# A nanobody at the strands of a plant SHSP domain

A phenylalanine stands where a strand gives way to a loop on the target, an SHSP domain-containing protein from fabids. The binder is a nanobody that meets this residue and the nearby strands mainly through its CDR2 loop. Every structure and binding outcome here comes from prediction, and none is measured.

Target sequence: MELGWWESAAGNVGPIVGAMDIGESDDAYLFRVSLLGVSRDEKDFSCDIDPDGTVFIKGVTTTGENTVCKHSQIFRMQTRNLCPPGHFSITFQLPGPVDHQQFKGNFGIDGMLEGIVKKRLS

Starting binder: QVQLQESGGGLVQPGGSLRLSCAASGDISSIDIMGWYRQSPGKQRELVATINSDGLTHHVYSVKGRFTISRENAKNAWYLQMNSLKPEDTGVYYCHAELIDGTDSWGQGTQVTVSS

Numbering is sequential along each chain and follows no antibody scheme. Edits always refer to the binder, and each candidate is built from, and compared with, the best design so far.

## CDR2 side chains against the strands

The first candidate carries D54W. The binder's Asp54 rests against the target's Phe107 and hydrogen-bonds to its backbone. The model expects binding to fall sharply. No reliable complex emerges, so the cause is uncertain, but the broad, rigid indole may be an awkward shape for this spot.

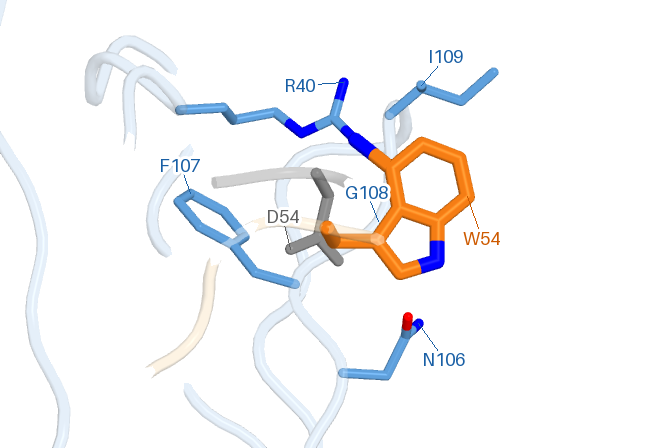
D54W near the target's Arg40, Phe107 and Ile109, with the old side chain gray, the new one orange and target residues blue. In every panel, a dashed line is a polar contact in that particular model; the text follows the consensus of the predictions, so the two can differ.

L56P replaces a leucine that lies against the target's Phe45, Ser46, Gly105 and Leu113. Predicted binding is far down against the best design so far, and the binder finds no dependable placement. Proline probably cannot fill this largely nonpolar patch, and it also constrains the backbone.

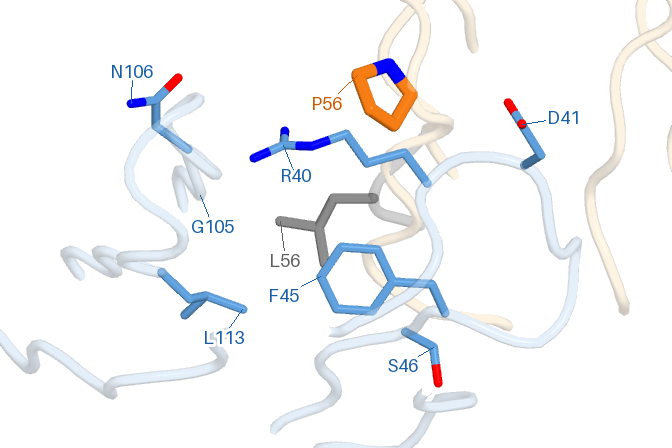
L56P, overlaid on the earlier pose, with the target's Phe45, Ser46, Gly105 and Leu113.

H58R changes a histidine that hydrogen-bonds to the backbone of the target's Cys47 and leans on Phe103. After this edit, the binder is expected to bind much more loosely. Its position becomes uncertain, perhaps because a long, charged arginine cannot replace a compact ring that serves both polar and aromatic roles.

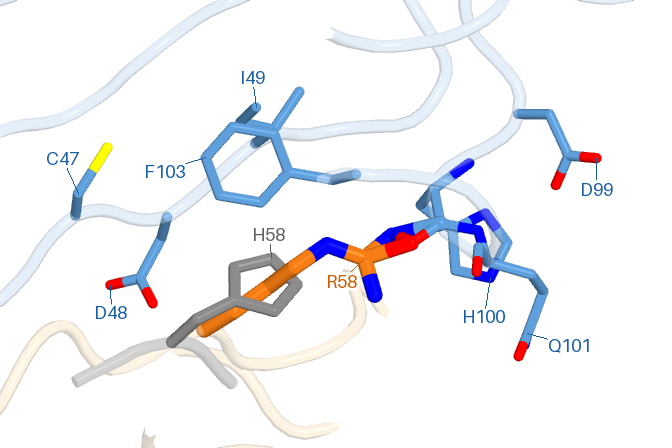
H58R beside the target's Cys47, Asp48 and Phe103.

The next candidate combines I33N and L56V. Ile33, in CDR1, only grazes the target's Lys104, while Leu56 occupies the patch by Phe45 and Leu113. Together, the edits are predicted to be highly detrimental to binding. No convincing arrangement results, and this pair alone cannot show which edit is responsible.

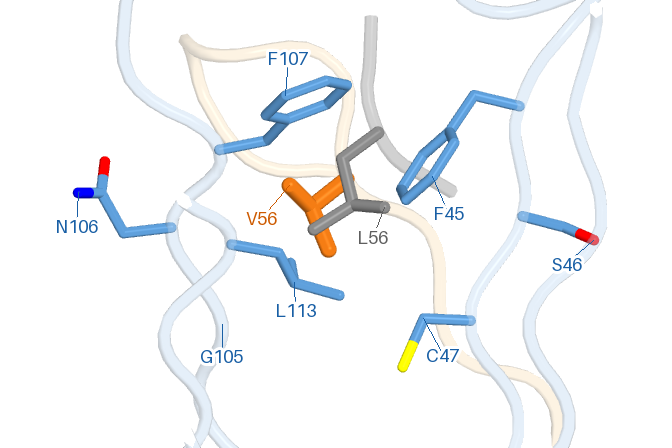
L56V with the target's Phe45, Phe107 and Leu113.

## The strand pairing and its flanks

T57Q alters a residue whose backbone pairs with the target's Phe45 and Cys47, and whose hydroxyl also bonds to the Phe45 backbone. For this edit, predicted binding is higher, and the candidate becomes the best design so far. Gln57 keeps the pairing, gives up the hydroxyl's bond, hydrogen-bonds to the backbone of the target's Glu42 and lies along Ser46. Its longer side chain apparently brings an amide within reach of the loop preceding the strand.

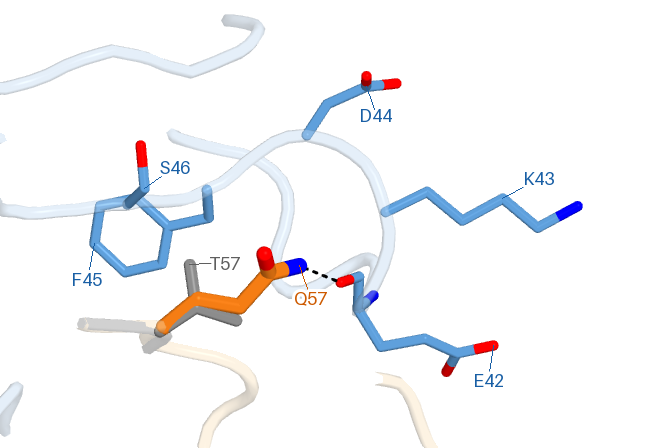
T57Q alongside the target's Glu42, Phe45 and Ser46.

L56V now comes alone, with Leu56 touching the target's Phe45, Ser46, Cys47, Gly105 and Leu113. The edit leaves the binder's modelled hold far looser, with no trustworthy complex. Valine is nonpolar but shorter and branched next to the backbone, so reach and shape seem to matter. This edit could account for the earlier loss with I33N.

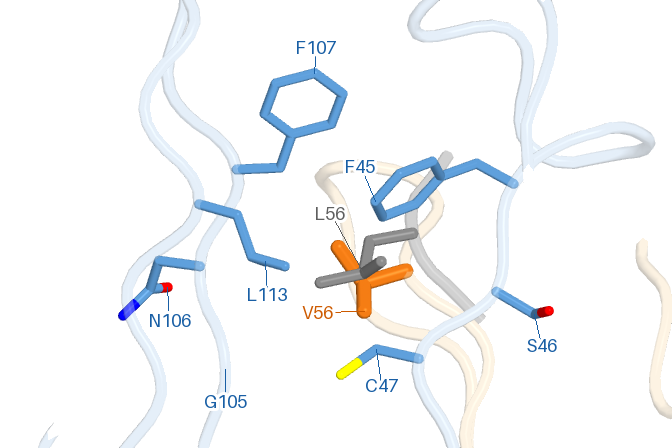
L56V facing the target's Phe45, Cys47, Gly105 and Leu113.

Q57F replaces the glutamine that pairs with the strand, touches the target's Ser46 and bonds to the Glu42 backbone. The model expects binding to drop steeply and cannot place the binder with confidence. A phenyl ring offers no side-chain hydrogen bond, which both threonine and glutamine supply, and its bulk may disturb the pairing.

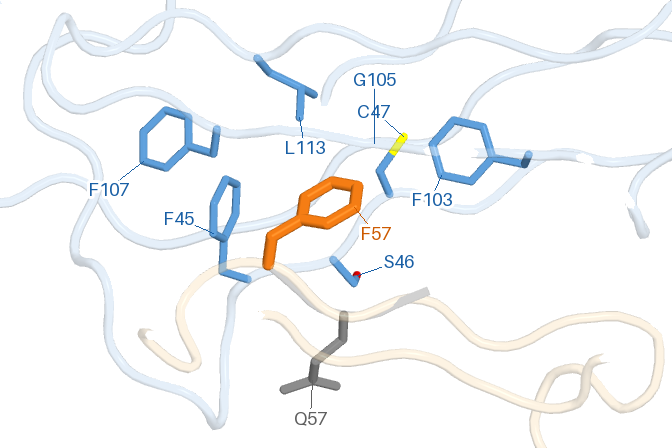
Q57F, overlaid on the earlier pose, with the target's Phe45, Ser46 and Cys47.

G55K adds a side chain where glycine merely brushes the target's Arg40, Asp41, Glu42 and Phe45. Predicted binding is down against the best design so far. Lys55 lies against Glu42 but forms no salt bridge. The added contact may not repay the loss of glycine's backbone freedom in the CDR2 turn.

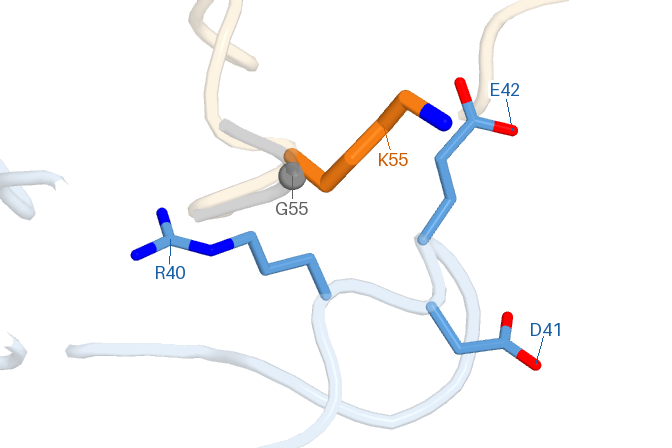
G55K next to the target's Arg40, Asp41 and Glu42.

H59R changes a residue that hydrogen-bonds through its backbone to the target's Asp48. After this edit, the binder is expected to bind about as before, and the histidine stays. Arg59 keeps that bond, adds a salt bridge with Asp48 and hydrogen-bonds to Ser46, while the binder's Gln57 switches from the Glu42 backbone to that of Lys43. The new polar contacts may only offset the cost of shedding water and ordering a flexible side chain.

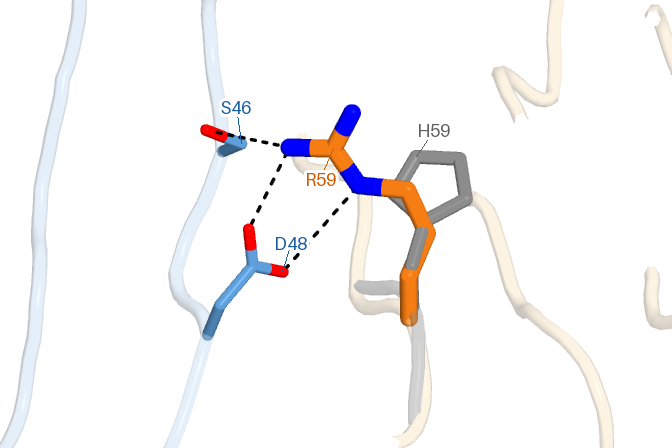
H59R with the target's Ser46 and Asp48.

I51W and L56D come together. Ile51 makes only glancing contact with the target's Glu42, and Leu56 covers the patch around Phe45 and Leu113. The pair is predicted to be very damaging to binding, and no settled complex appears. Burying a carboxylate in that patch is a plausible cause, although the bulky tryptophan could also contribute.

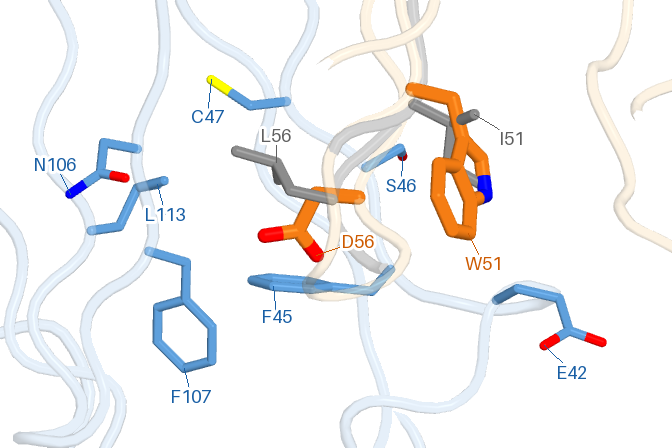
I51W and L56D, overlaid on the earlier pose, with the target's Glu42, Phe45 and Leu113.

G55E puts an acid in place of the glycine that skirts the target's Arg40 to Glu42 and Phe45. For this edit, computed binding is lower. Glu55 makes only faint contact with Arg40 and Phe45. Since both charges lose ground here, the turn probably benefits from having no side chain at this position.

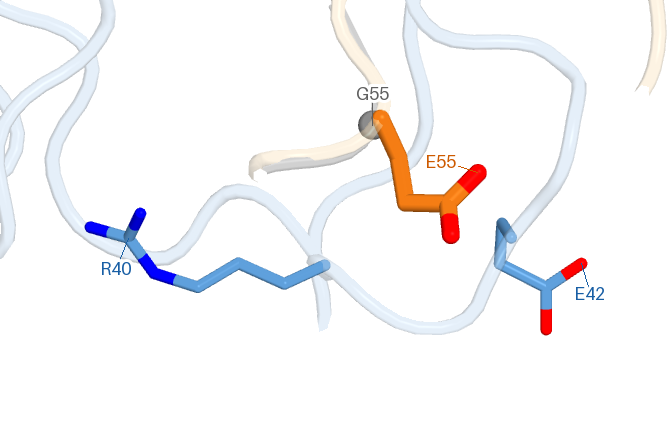
G55E near the target's Arg40 and Glu42.

## The CDR2 tip around Phe107

D54Y replaces an aspartate that, in the current model, simply rests on the target's Phe107. The edit leaves the predicted hold tighter and is carried forward with T57Q. Tyr54 spreads across the target's Arg40, Phe107, Gly108 and Ile109. The binder's Asn52 moves its hydrogen bond from the Gly105 backbone to that of Phe107, and Leu56 also gains contact with Phe107.

The ring likely helps by covering more surface between the target's loops. Tyrosine may fit where the wider tryptophan does not, though D54W was tested without Gln57.

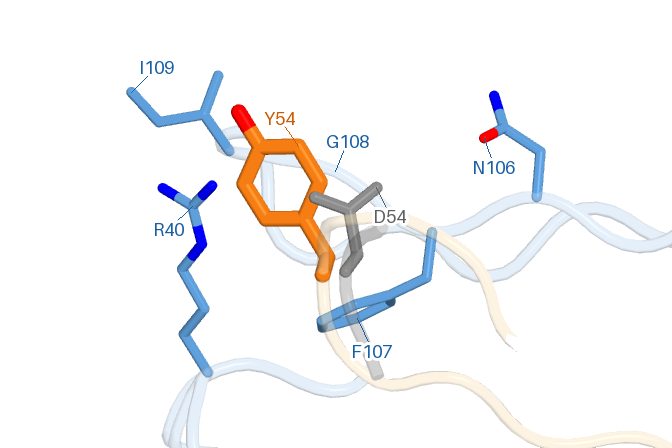
D54Y among the target's Arg40, Phe107, Gly108 and Ile109.

The next candidate pairs Y54E with G55E. Tyr54 spans the target's Arg40 and Phe107 to Ile109, and Gly55 lightly touches Arg40, Glu42 and Phe45. The model expects a large fall in binding and yields no reliable placement. G55E is already unfavorable alone, and losing the ring probably adds to that, but the shares cannot be separated.

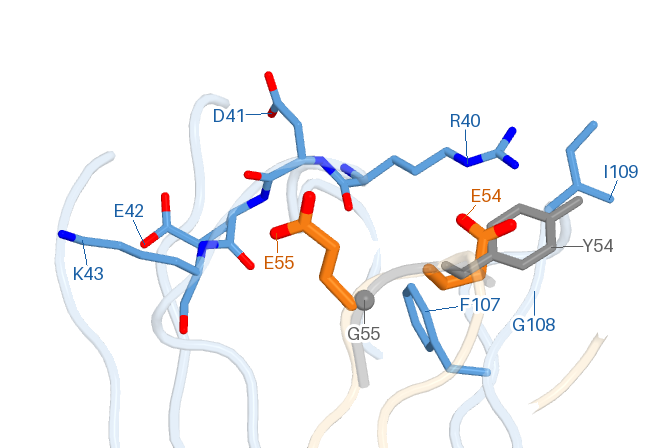
Y54E and G55E, overlaid on the earlier pose, with the target's Arg40, Glu42, Phe107 and Ile109.

L56Y and Q57D change adjacent residues. Leu56 now contacts the target's Phe45, Ser46, Gly105, Asn106, Phe107 and Leu113, while Gln57 pairs with the strand, touches Ser46 and bonds to the Lys43 backbone. Predicted binding is far below that of the best design so far, with no credible complex. Tyrosine may overfill the leucine's space, or aspartate may be too short and too negative beside an acidic loop. Neither edit is tested alone.

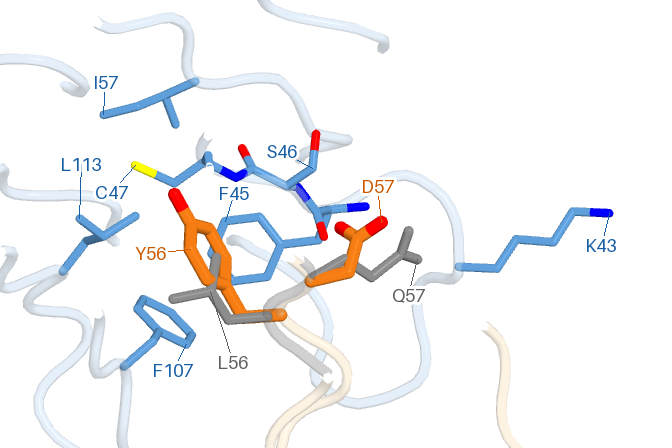
L56Y and Q57D, overlaid on the earlier pose, with the target's Lys43, Phe45, Phe107 and Leu113.

## CDR1 and the strand from Lys104 to Phe107

D32Y and N52D are made together. Asp32 has no consistent contact with the target, and Asn52 hydrogen-bonds to the target's Phe107 backbone. After these edits, the binder is predicted to bind more tightly, and both are kept. Tyr32 lies against the target's Asn106 and hydrogen-bonds to it, while Asp52 retains the bond to Phe107. The binder's Tyr54 trades contact with Gly108 for Ser39 and a bond to the Val38 backbone, and Leu56 regains Cys47. The new CDR1 contact is an attractive explanation, but neither edit can take the credit alone.

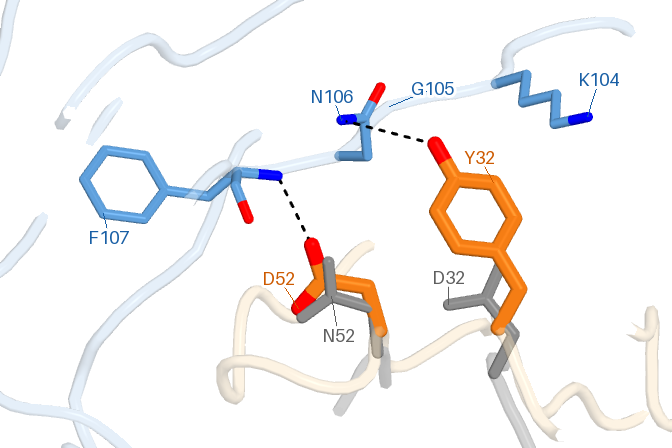
D32Y and N52D along the target's Lys104, Gly105, Asn106 and Phe107.

I33T shortens an isoleucine that now rests against the target's Lys104. The edit is predicted to be roughly neutral for binding and is not adopted. Thr33 makes no lasting contact with the target, which suggests that the isoleucine's contact contributes little.

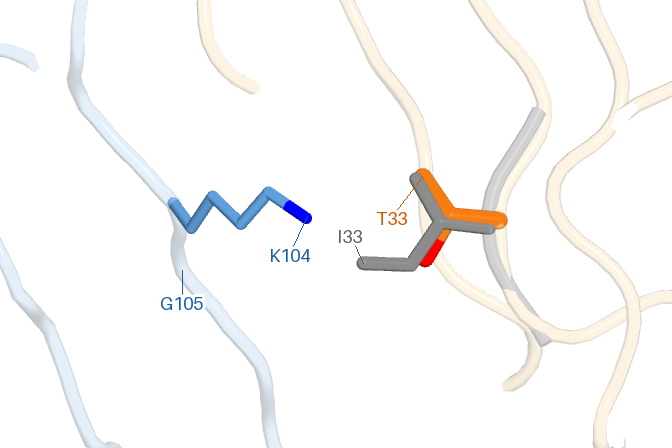
I33T near the target's Lys104 and Gly105.

## The complete interface

The best design overall carries D32Y, N52D, D54Y and T57Q. It is predicted to bind far better than the starting design, although its modelled interface is only moderately confident.

Final binder: QVQLQESGGGLVQPGGSLRLSCAASGDISSIYIMGWYRQSPGKQRELVATIDSYGLQHHVYSVKGRFTISRENAKNAWYLQMNSLKPEDTGVYYCHAELIDGTDSWGQGTQVTVSS

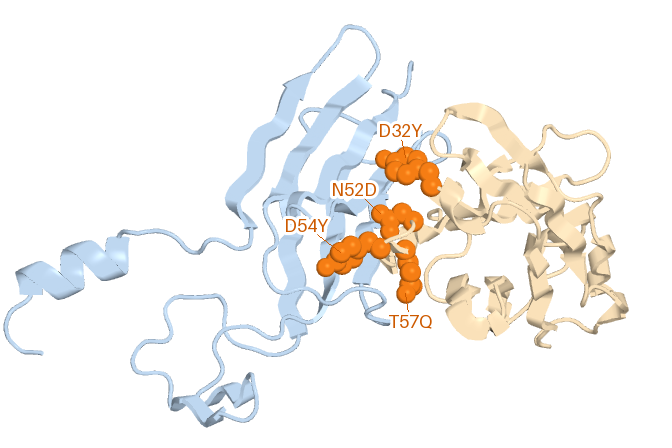
The whole final complex, with the target pale blue, the binder pale orange and side chains that differ from the start as orange spheres.

The predictions favor a binder whose CDR2 backbone pairs with the target's Phe45 and Cys47. Binder position 56 needs leucine's nonpolar shape against Phe45, Phe107 and Leu113, and position 58 does well with histidine beside Phe103. Position 57 favors glutamine, long and polar enough to reach the backbone around Glu42 and Lys43. Position 54 favors tyrosine between Arg40 and Phe107, with glycine next to it at 55. Tyrosine at 32, against Asn106, and aspartate at 52, against the Phe107 backbone, are favored as a pair.

Around this core, the final model has the binder's Tyr61 against the target's Asp50, Pro51 and His100, plus salt bridges from the binder's Lys64, Arg71 and Glu98 to Asp50, Asp41 and Lys104, respectively. No edit tests these. Positions 33 and 59 tolerate threonine and arginine, respectively, without predicted gain. The predictions argue against replacing Leu56, placing either charge at 55, or using tryptophan at 54, phenylalanine at 57 or arginine at 58.